# Side-chain swaps in a minibinder against NrdH-redoxin

The target was NrdH-redoxin from Ornithinimicrobiaceae.

Target sequence: MPWWRRERTPGAEPRVEMLSRPGCHLCDQMLAVAREQVDEVRVRDIDAERAAGDMDQQEHDRWSTEVPVLIVDGEPVARWRLEPGELRLALSRGRRRGSGR

Starting binder: NPRARRLMRRAIKRFERELRKKGLITPELEELIRKFREAVKTQPTAFDVRKSVFDAFNEYSNKYPNPAVDDVFVDLMEDLRAIVKAQ

Computed backbone of the complex, before any changes:
């Protein structure tokens, strides 16, 4: 089974994730913007995932120049810079699925 | 790929031009730009150039944080990403 298939297993995952790495200035900025709107942001440290064997070198190379990436409900919504409205819009879409309409 | 290298040099020139236009150039940014240009000359692929550029900027911006410079840099990264995708 591909490693990304096990990321689809349901659980108590927050709606909002951010792909990140340590010492990343832009990652710190994006996280600050995201946390103004939501308390739970799952930060996925791509260096830790590489060290744990959850990501091969080619995947790490790809993501190392793409971080930060903000993911809402499994969908990338912003890269490198997050405008507050982008997150609000993405949360609004997912809220329809969970709001009981 | 000589075409990709030409496009990357143009992207870095735009990056520098925007910084000068906005009055943001400093000796530290001039050194960073020199590192970007060296990466274009020496790295084997467009992907490797983009990685070197991103890593050098990350090191720079941790020392000299400036949101206005970040904005111009994101435009450069978008340019480089398009060049890499075209390879």
């Amino acid at each position: 089974m591909p490693w990304w298939r096990r990321e689809r297993t349901p659980g108590a995952e927050p709606r909002v994730e951010m792909l990140s790495r340590p010492g990343c200035h832009l990652c710190d900025q994006m996280l600050a913007v995201a946390r103004e709107q939501v308390d739970e942001v799952r930060v996925r440290d791509i260096d830790a995932e590489r060290a744990a064997g959850d990501m091969d070198q080619q995947e790490h190379d790809r993501w190392s120049t793409e971080v930060p990436v903000l993911i809402v409900d499994g969908e990338p919504v912003a890269r490198w810079r997050l405008e507050p409205g982008e997150l609000r819009l993405a949360l609004s879409r997912g809220r329809r699925r969970g709001s009981g309409r | 790929n000589p075409r990709a290298r030409r496009l990357m040099r143009r992207a870095i020139k735009r990056f520098e031009r925007e910084l000068r236009k906005k009055g943001l150039i400093t000796p530290e940014l001039e050194e960073l730009i020199r590192k970007f240009r060296e990466a274009v000359k020496t790295q084997p692929t467009a992907f490797d150039v983009r990685k070197s550029v991103f890593d050098a900027f990350n090191e720079y911006s941790n020392k000299y944080p400036n949101p206005a410079v970040d904005d111009v840099f994101v435009d450069l990264m978008e340019d480089l990403r398009a060049i890499v995708k075209a390879q």

All structures and binding changes here came from computation, with nothing measured at the bench.

## Step 1: S61Q

The binder's S61, in helix 3, rested against target H25. Relative to the starting design, S61Q made a much poorer predicted binder. The variant could not be placed reliably on the target; perhaps this spot had little room for a longer side chain.

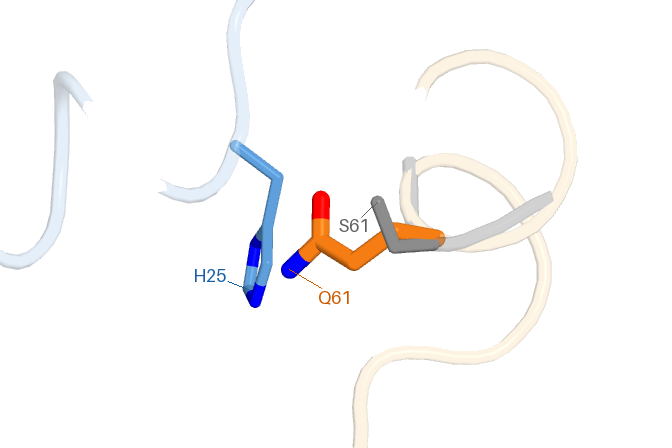
S61Q laid onto the earlier pose by target H25, with the old side chain gray, the new one orange and the target blue. These views use one predicted model apiece and draw its polar contacts as dashes; the discussion ignores those that don't recur across predictions.

## Step 2: S61L/D75E

Binder S61 lay against target H25, while D75, in helix 4, grazed target R81. The S61L/D75E form was predicted to grip less tightly. L61 still met H25, and E75 found no steady partner. Crowding at 61 would fit both steps, though either swap could have been responsible here.

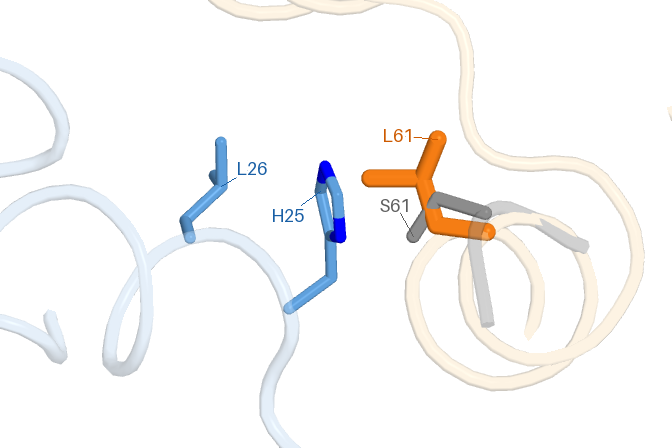
S61L beside target H25 and L26.

## Step 3: F54W/N58M

In binder helix 3, F54 covered target S64, T65 and V67, and N58 skimmed target G23, C24 and H25. The pair was neutral for computed binding and was not kept. W54 reached target R21 and C24 and hydrogen-bonded to the V67 backbone, while M58 met C24 and L26. These new contacts brought no evident benefit.

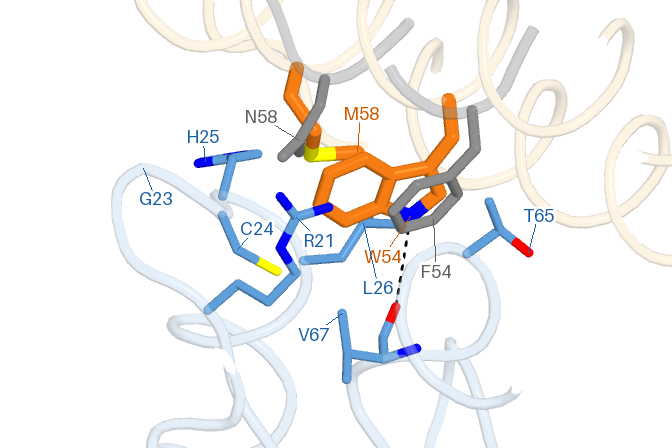
F54W/N58M among target R21, C24, L26, T65 and V67.

## Step 4: N62H

The binder's N62, in helix 3, hydrogen-bonded to the backbone of target G23. N62H made a roughly equivalent predicted binder, so the starting design stayed. Histidine traded that bond for packing against target G23 and H25, plausibly an even exchange.

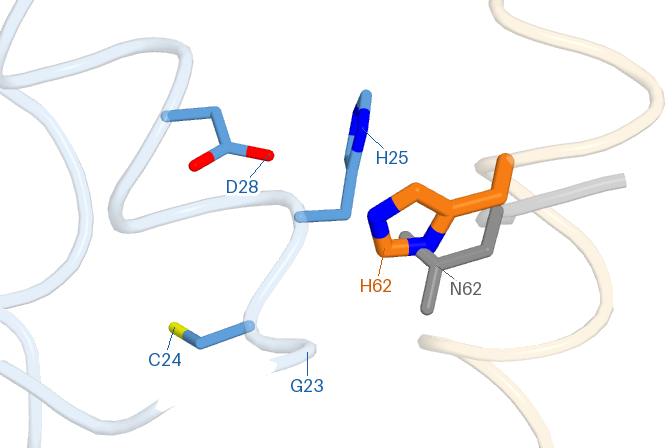
N62H near target G23, C24 and H25.

## Step 5: F54Q

The binder's F54 ring lay over target S64, T65 and V67. The F54Q form gripped far more tightly in the prediction and became the running best. Q54 hydrogen-bonded to the backbone of target T65, and binder F47 and R50 settled against T65 as K51 left it. Exposed backbone probably suited a slim, hydrogen-bonding amide better than a bulky ring.

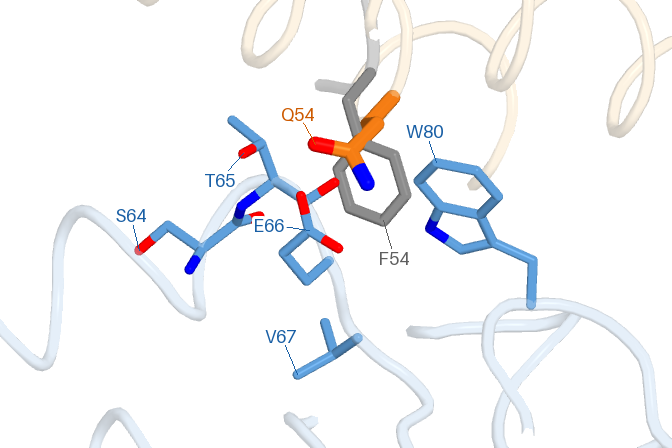
F54Q with target S64, T65 and V67.

## Step 6: P67N/D71W

In binder helix 4, P67 brushed target Q29, and D71 formed a salt bridge with target R81. Introducing P67N/D71W was a large setback for predicted binding. N67 hydrogen-bonded to Q29, but W71 merely leaned on R81, and binder F57 and F73 came off target L26. Losing the charge pair and that hydrophobic packing may both have mattered.

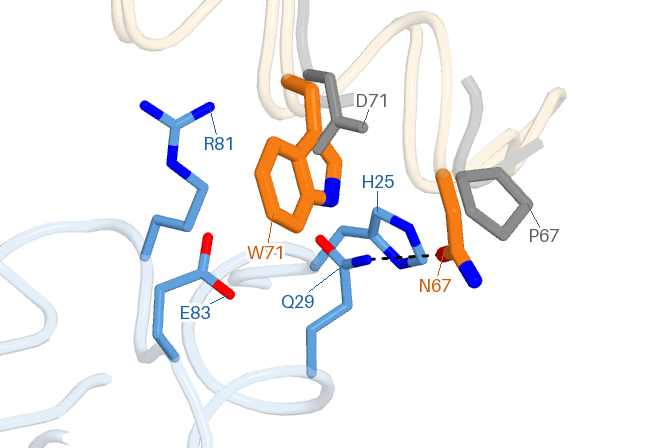
P67N/D71W near target Q29 and R81.

## Step 7: D70Y/E78S

Also in helix 4, binder D70 hydrogen-bonded to target H25 and Q29 and touched L26, while E78 lay against target W80. Relative to the running best, D70Y/E78S made a far poorer modelled binder. No dependable pose emerged. Tyrosine may have been too large for the aspartate's polar niche, although E78S was not tested separately.

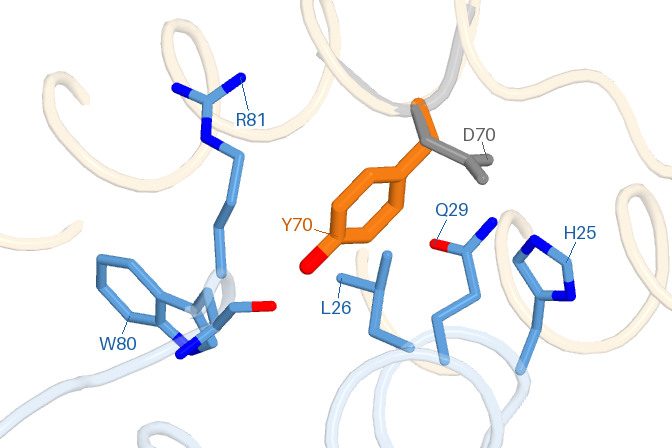
D70Y laid onto the earlier pose near target H25, L26 and Q29.

## Step 8: D70H/E78V

These swaps again replaced binder D70, bonded to target H25 and Q29, and E78, next to target W80. This form was expected to grip far less tightly. Its placement was also uncertain, so contacts could not show whether the ring at 70 or the shorter, uncharged residue at 78 was to blame.

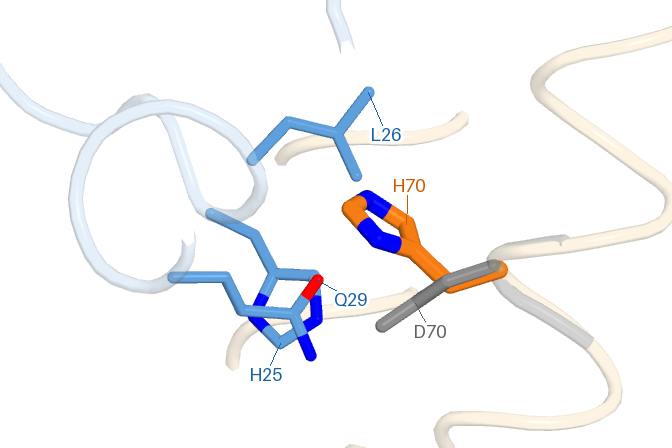
D70H laid onto the earlier pose beside target H25, L26 and Q29.

## Step 9: P67D

Binder P67 made only glancing contact with target Q29. Introduced alone, P67D was a setback for computed binding. D67 hydrogen-bonded to Q29 and, through its own backbone, to target R81. However, binder F73 left target L26, and D75 lost a salt bridge to target R81, which may have outweighed the gains.

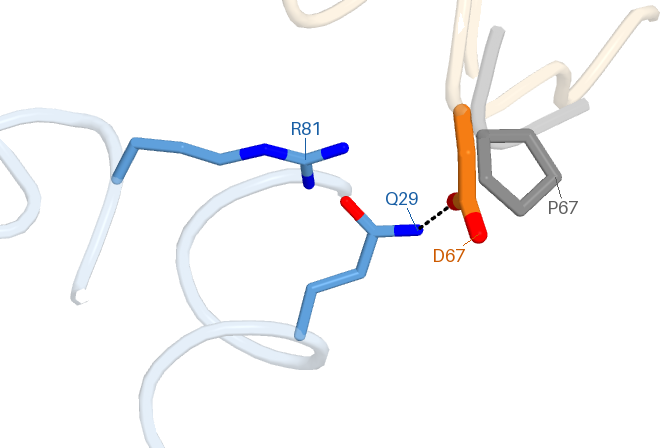
P67D with target Q29 and R81.

## Step 10: N58G/D71Q

Binder N58 lightly touched target G23 through H25, and D71 paired with target R81. N58G/D71Q made a much poorer predicted binder than the running best. G58 had no steady contact, and Q71 replaced the salt bridge with a hydrogen bond. Binder D70 lost its bond to target H25, and F57 and F73 left target L26. The missing charge would fit step 6, but glycine could also have loosened helix 3.

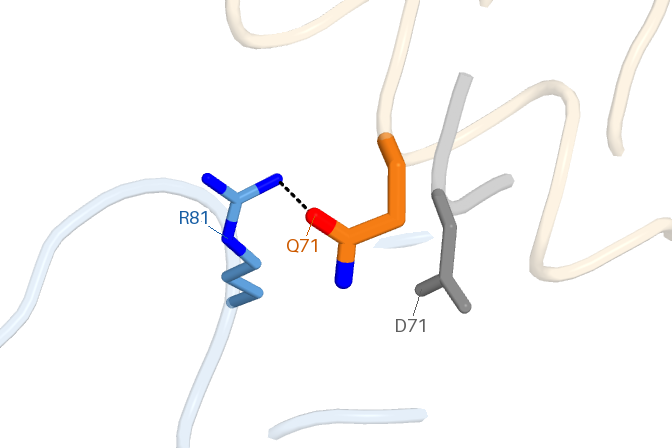
D71Q beside target R81.

## Step 11: R50M/P67D

Binder R50, in helix 3, touched target T65 and formed a salt bridge with E66; P67 grazed target Q29. The R50M/P67D form was predicted to grip more tightly, and both swaps were carried forward. M50 packed against target T65 and W80, binder K51 returned to T65, and D67 bonded as in step 9. Since P67D alone had hurt, the gain pointed to methionine, whose nonpolar contact with W80 was probably worth more than the salt bridge.

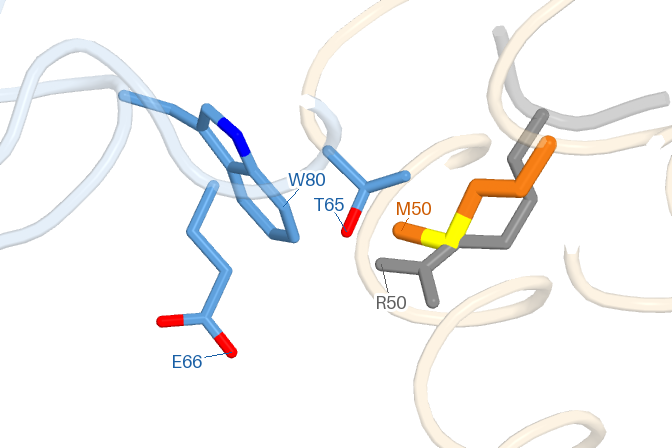
R50M among target T65, E66 and W80.

## Step 12: K51L/F73Y

Binder K51, in helix 3, rested on target T65, and F73, in helix 4, on target L26. Together the swaps improved modelled binding and joined the running best. L51 covered target S64 as well as T65, and Y73 stayed on L26. Binder Q54 shifted, gaining hydrogen bonds to target R21 and the S64 backbone while losing one to the V67 backbone. Helix 3 may have seated better, but neither swap could be credited alone.

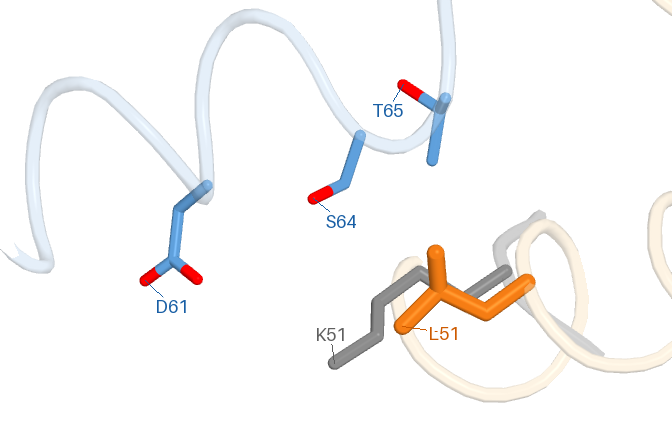
K51L near target D61, S64 and T65.

## Step 13: M50E

Binder M50 lay against target T65 and W80. Relative to the running best, M50E made a poorer predicted binder. E50 kept T65 but lost W80, supporting the value of that nonpolar contact. Repulsion from target E66 may have added to the cost.

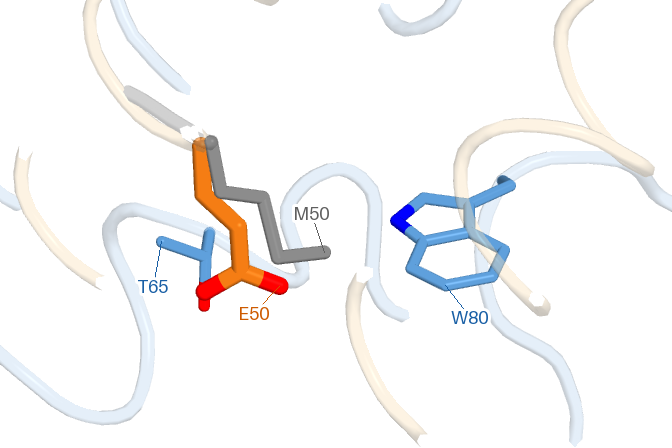
M50E with target T65 and W80.

## Step 14: F47Y

Binder F47, in helix 3, sat against target D61 and T65. The F47Y form gripped about as tightly in the prediction and was not kept. Tyrosine preserved the packing and added a hydrogen bond to the D61 backbone, which perhaps only replaced one to water.

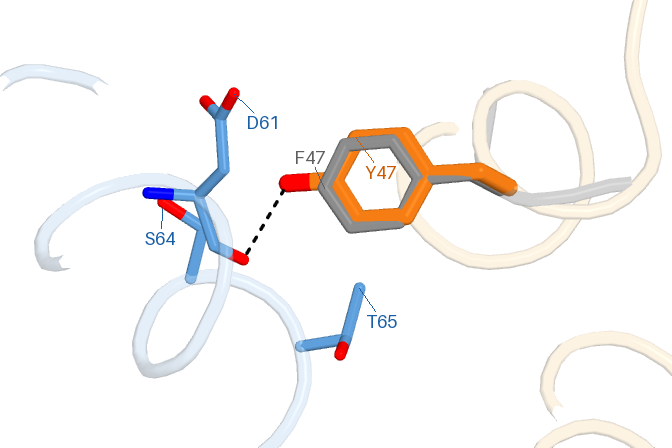
F47Y beside target D61, S64 and T65.

## Step 15: Q54D

Binder Q54 hydrogen-bonded to target R21 and the backbone of S64 and T65. Introducing Q54D was a large setback for predicted binding. There was no trustworthy pose to inspect, but aspartate is shorter and cannot donate hydrogen bonds to backbone carbonyls, a plausible explanation.

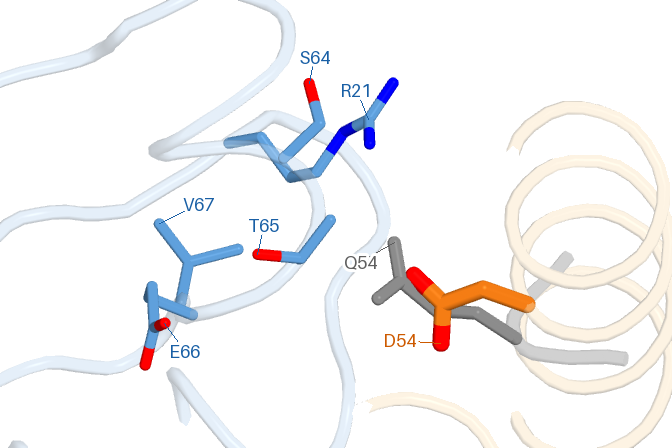
Q54D laid onto the earlier pose near target R21, S64, T65 and E66.

## Step 16: D70L

Binder D70 bonded to target H25 and Q29 and touched L26. D70L made a far poorer computed binder than the running best. Leucine retained only the L26 contact, and binder L51 slipped off target T65. This lone swap suggested that aspartate's hydrogen bonds mattered, consistent with steps 7 and 8.

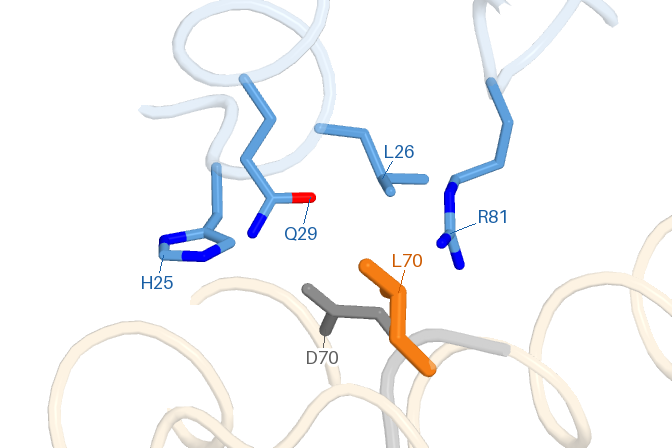
D70L among target H25, L26 and Q29.

## Step 17: F47I/M50Q

Binder F47 touched target D61 and T65, and M50 touched target T65 and W80. The F47I/M50Q form was predicted to grip less tightly. I47 lost T65, Q50 lost W80, and binder L51 came away from target S64 and T65. Thinner packing across this patch was the likely cause, with each swap's share unknown.

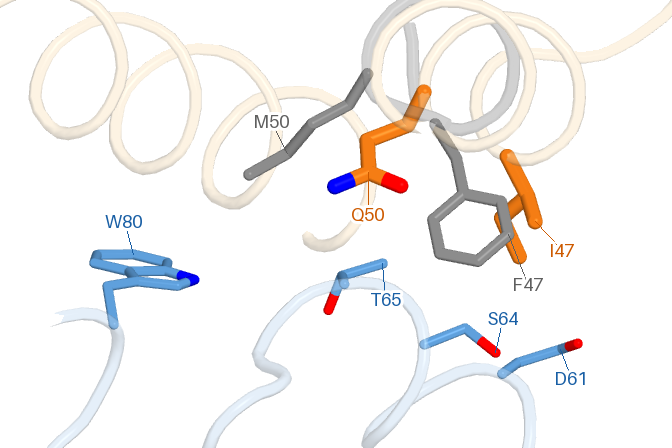
F47I/M50Q with target D61, S64, T65 and W80.

## The final design

The overall best carried R50M/K51L/F54Q/P67D/F73Y. It had a confidently modelled interface and was predicted to bind far better than the start.

Final sequence: NPRARRLMRRAIKRFERELRKKGLITPELEELIRKFREAVKTQPTAFDVMLSVQDAFNEYSNKYPNDAVDDVYVDLMEDLRAIVKAQ

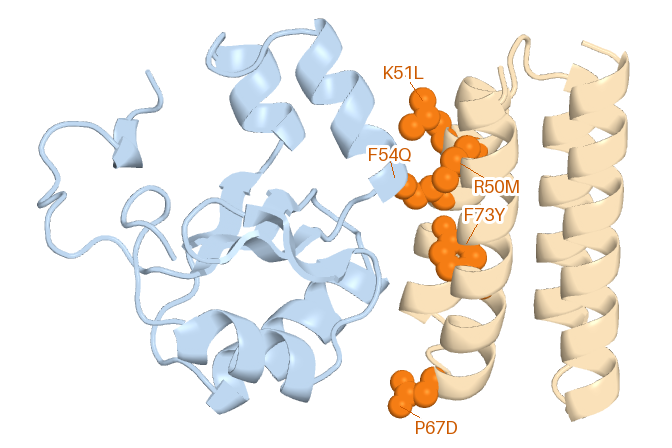
The whole final complex, with the target pale blue, the binder pale orange and the changed side chains as orange spheres.

## What this target wants from a binder

On binder helix 3, the predictions favored glutamine at 54, bonding to target R21 and the S64 and T65 backbone. Around it they favored nonpolar packing: methionine at 50 reaching target W80, an aromatic ring at 47 and leucine at 51, the last tested only alongside tyrosine at 73.

On helix 4, they favored aspartate at 70 for target H25 and Q29, and probably a negative charge at 71 for target R81. Binder Y73 covered target L26, while V74, M77, E78 and the binder's own R81 lined target W80, though none of these was tested alone.

The predictions argued against longer side chains at binder position 61, acids at 50 or 54, and bulky or greasy replacements at 70. An added hydrogen bond was no guarantee of a predicted gain, especially when existing packing was lost with it.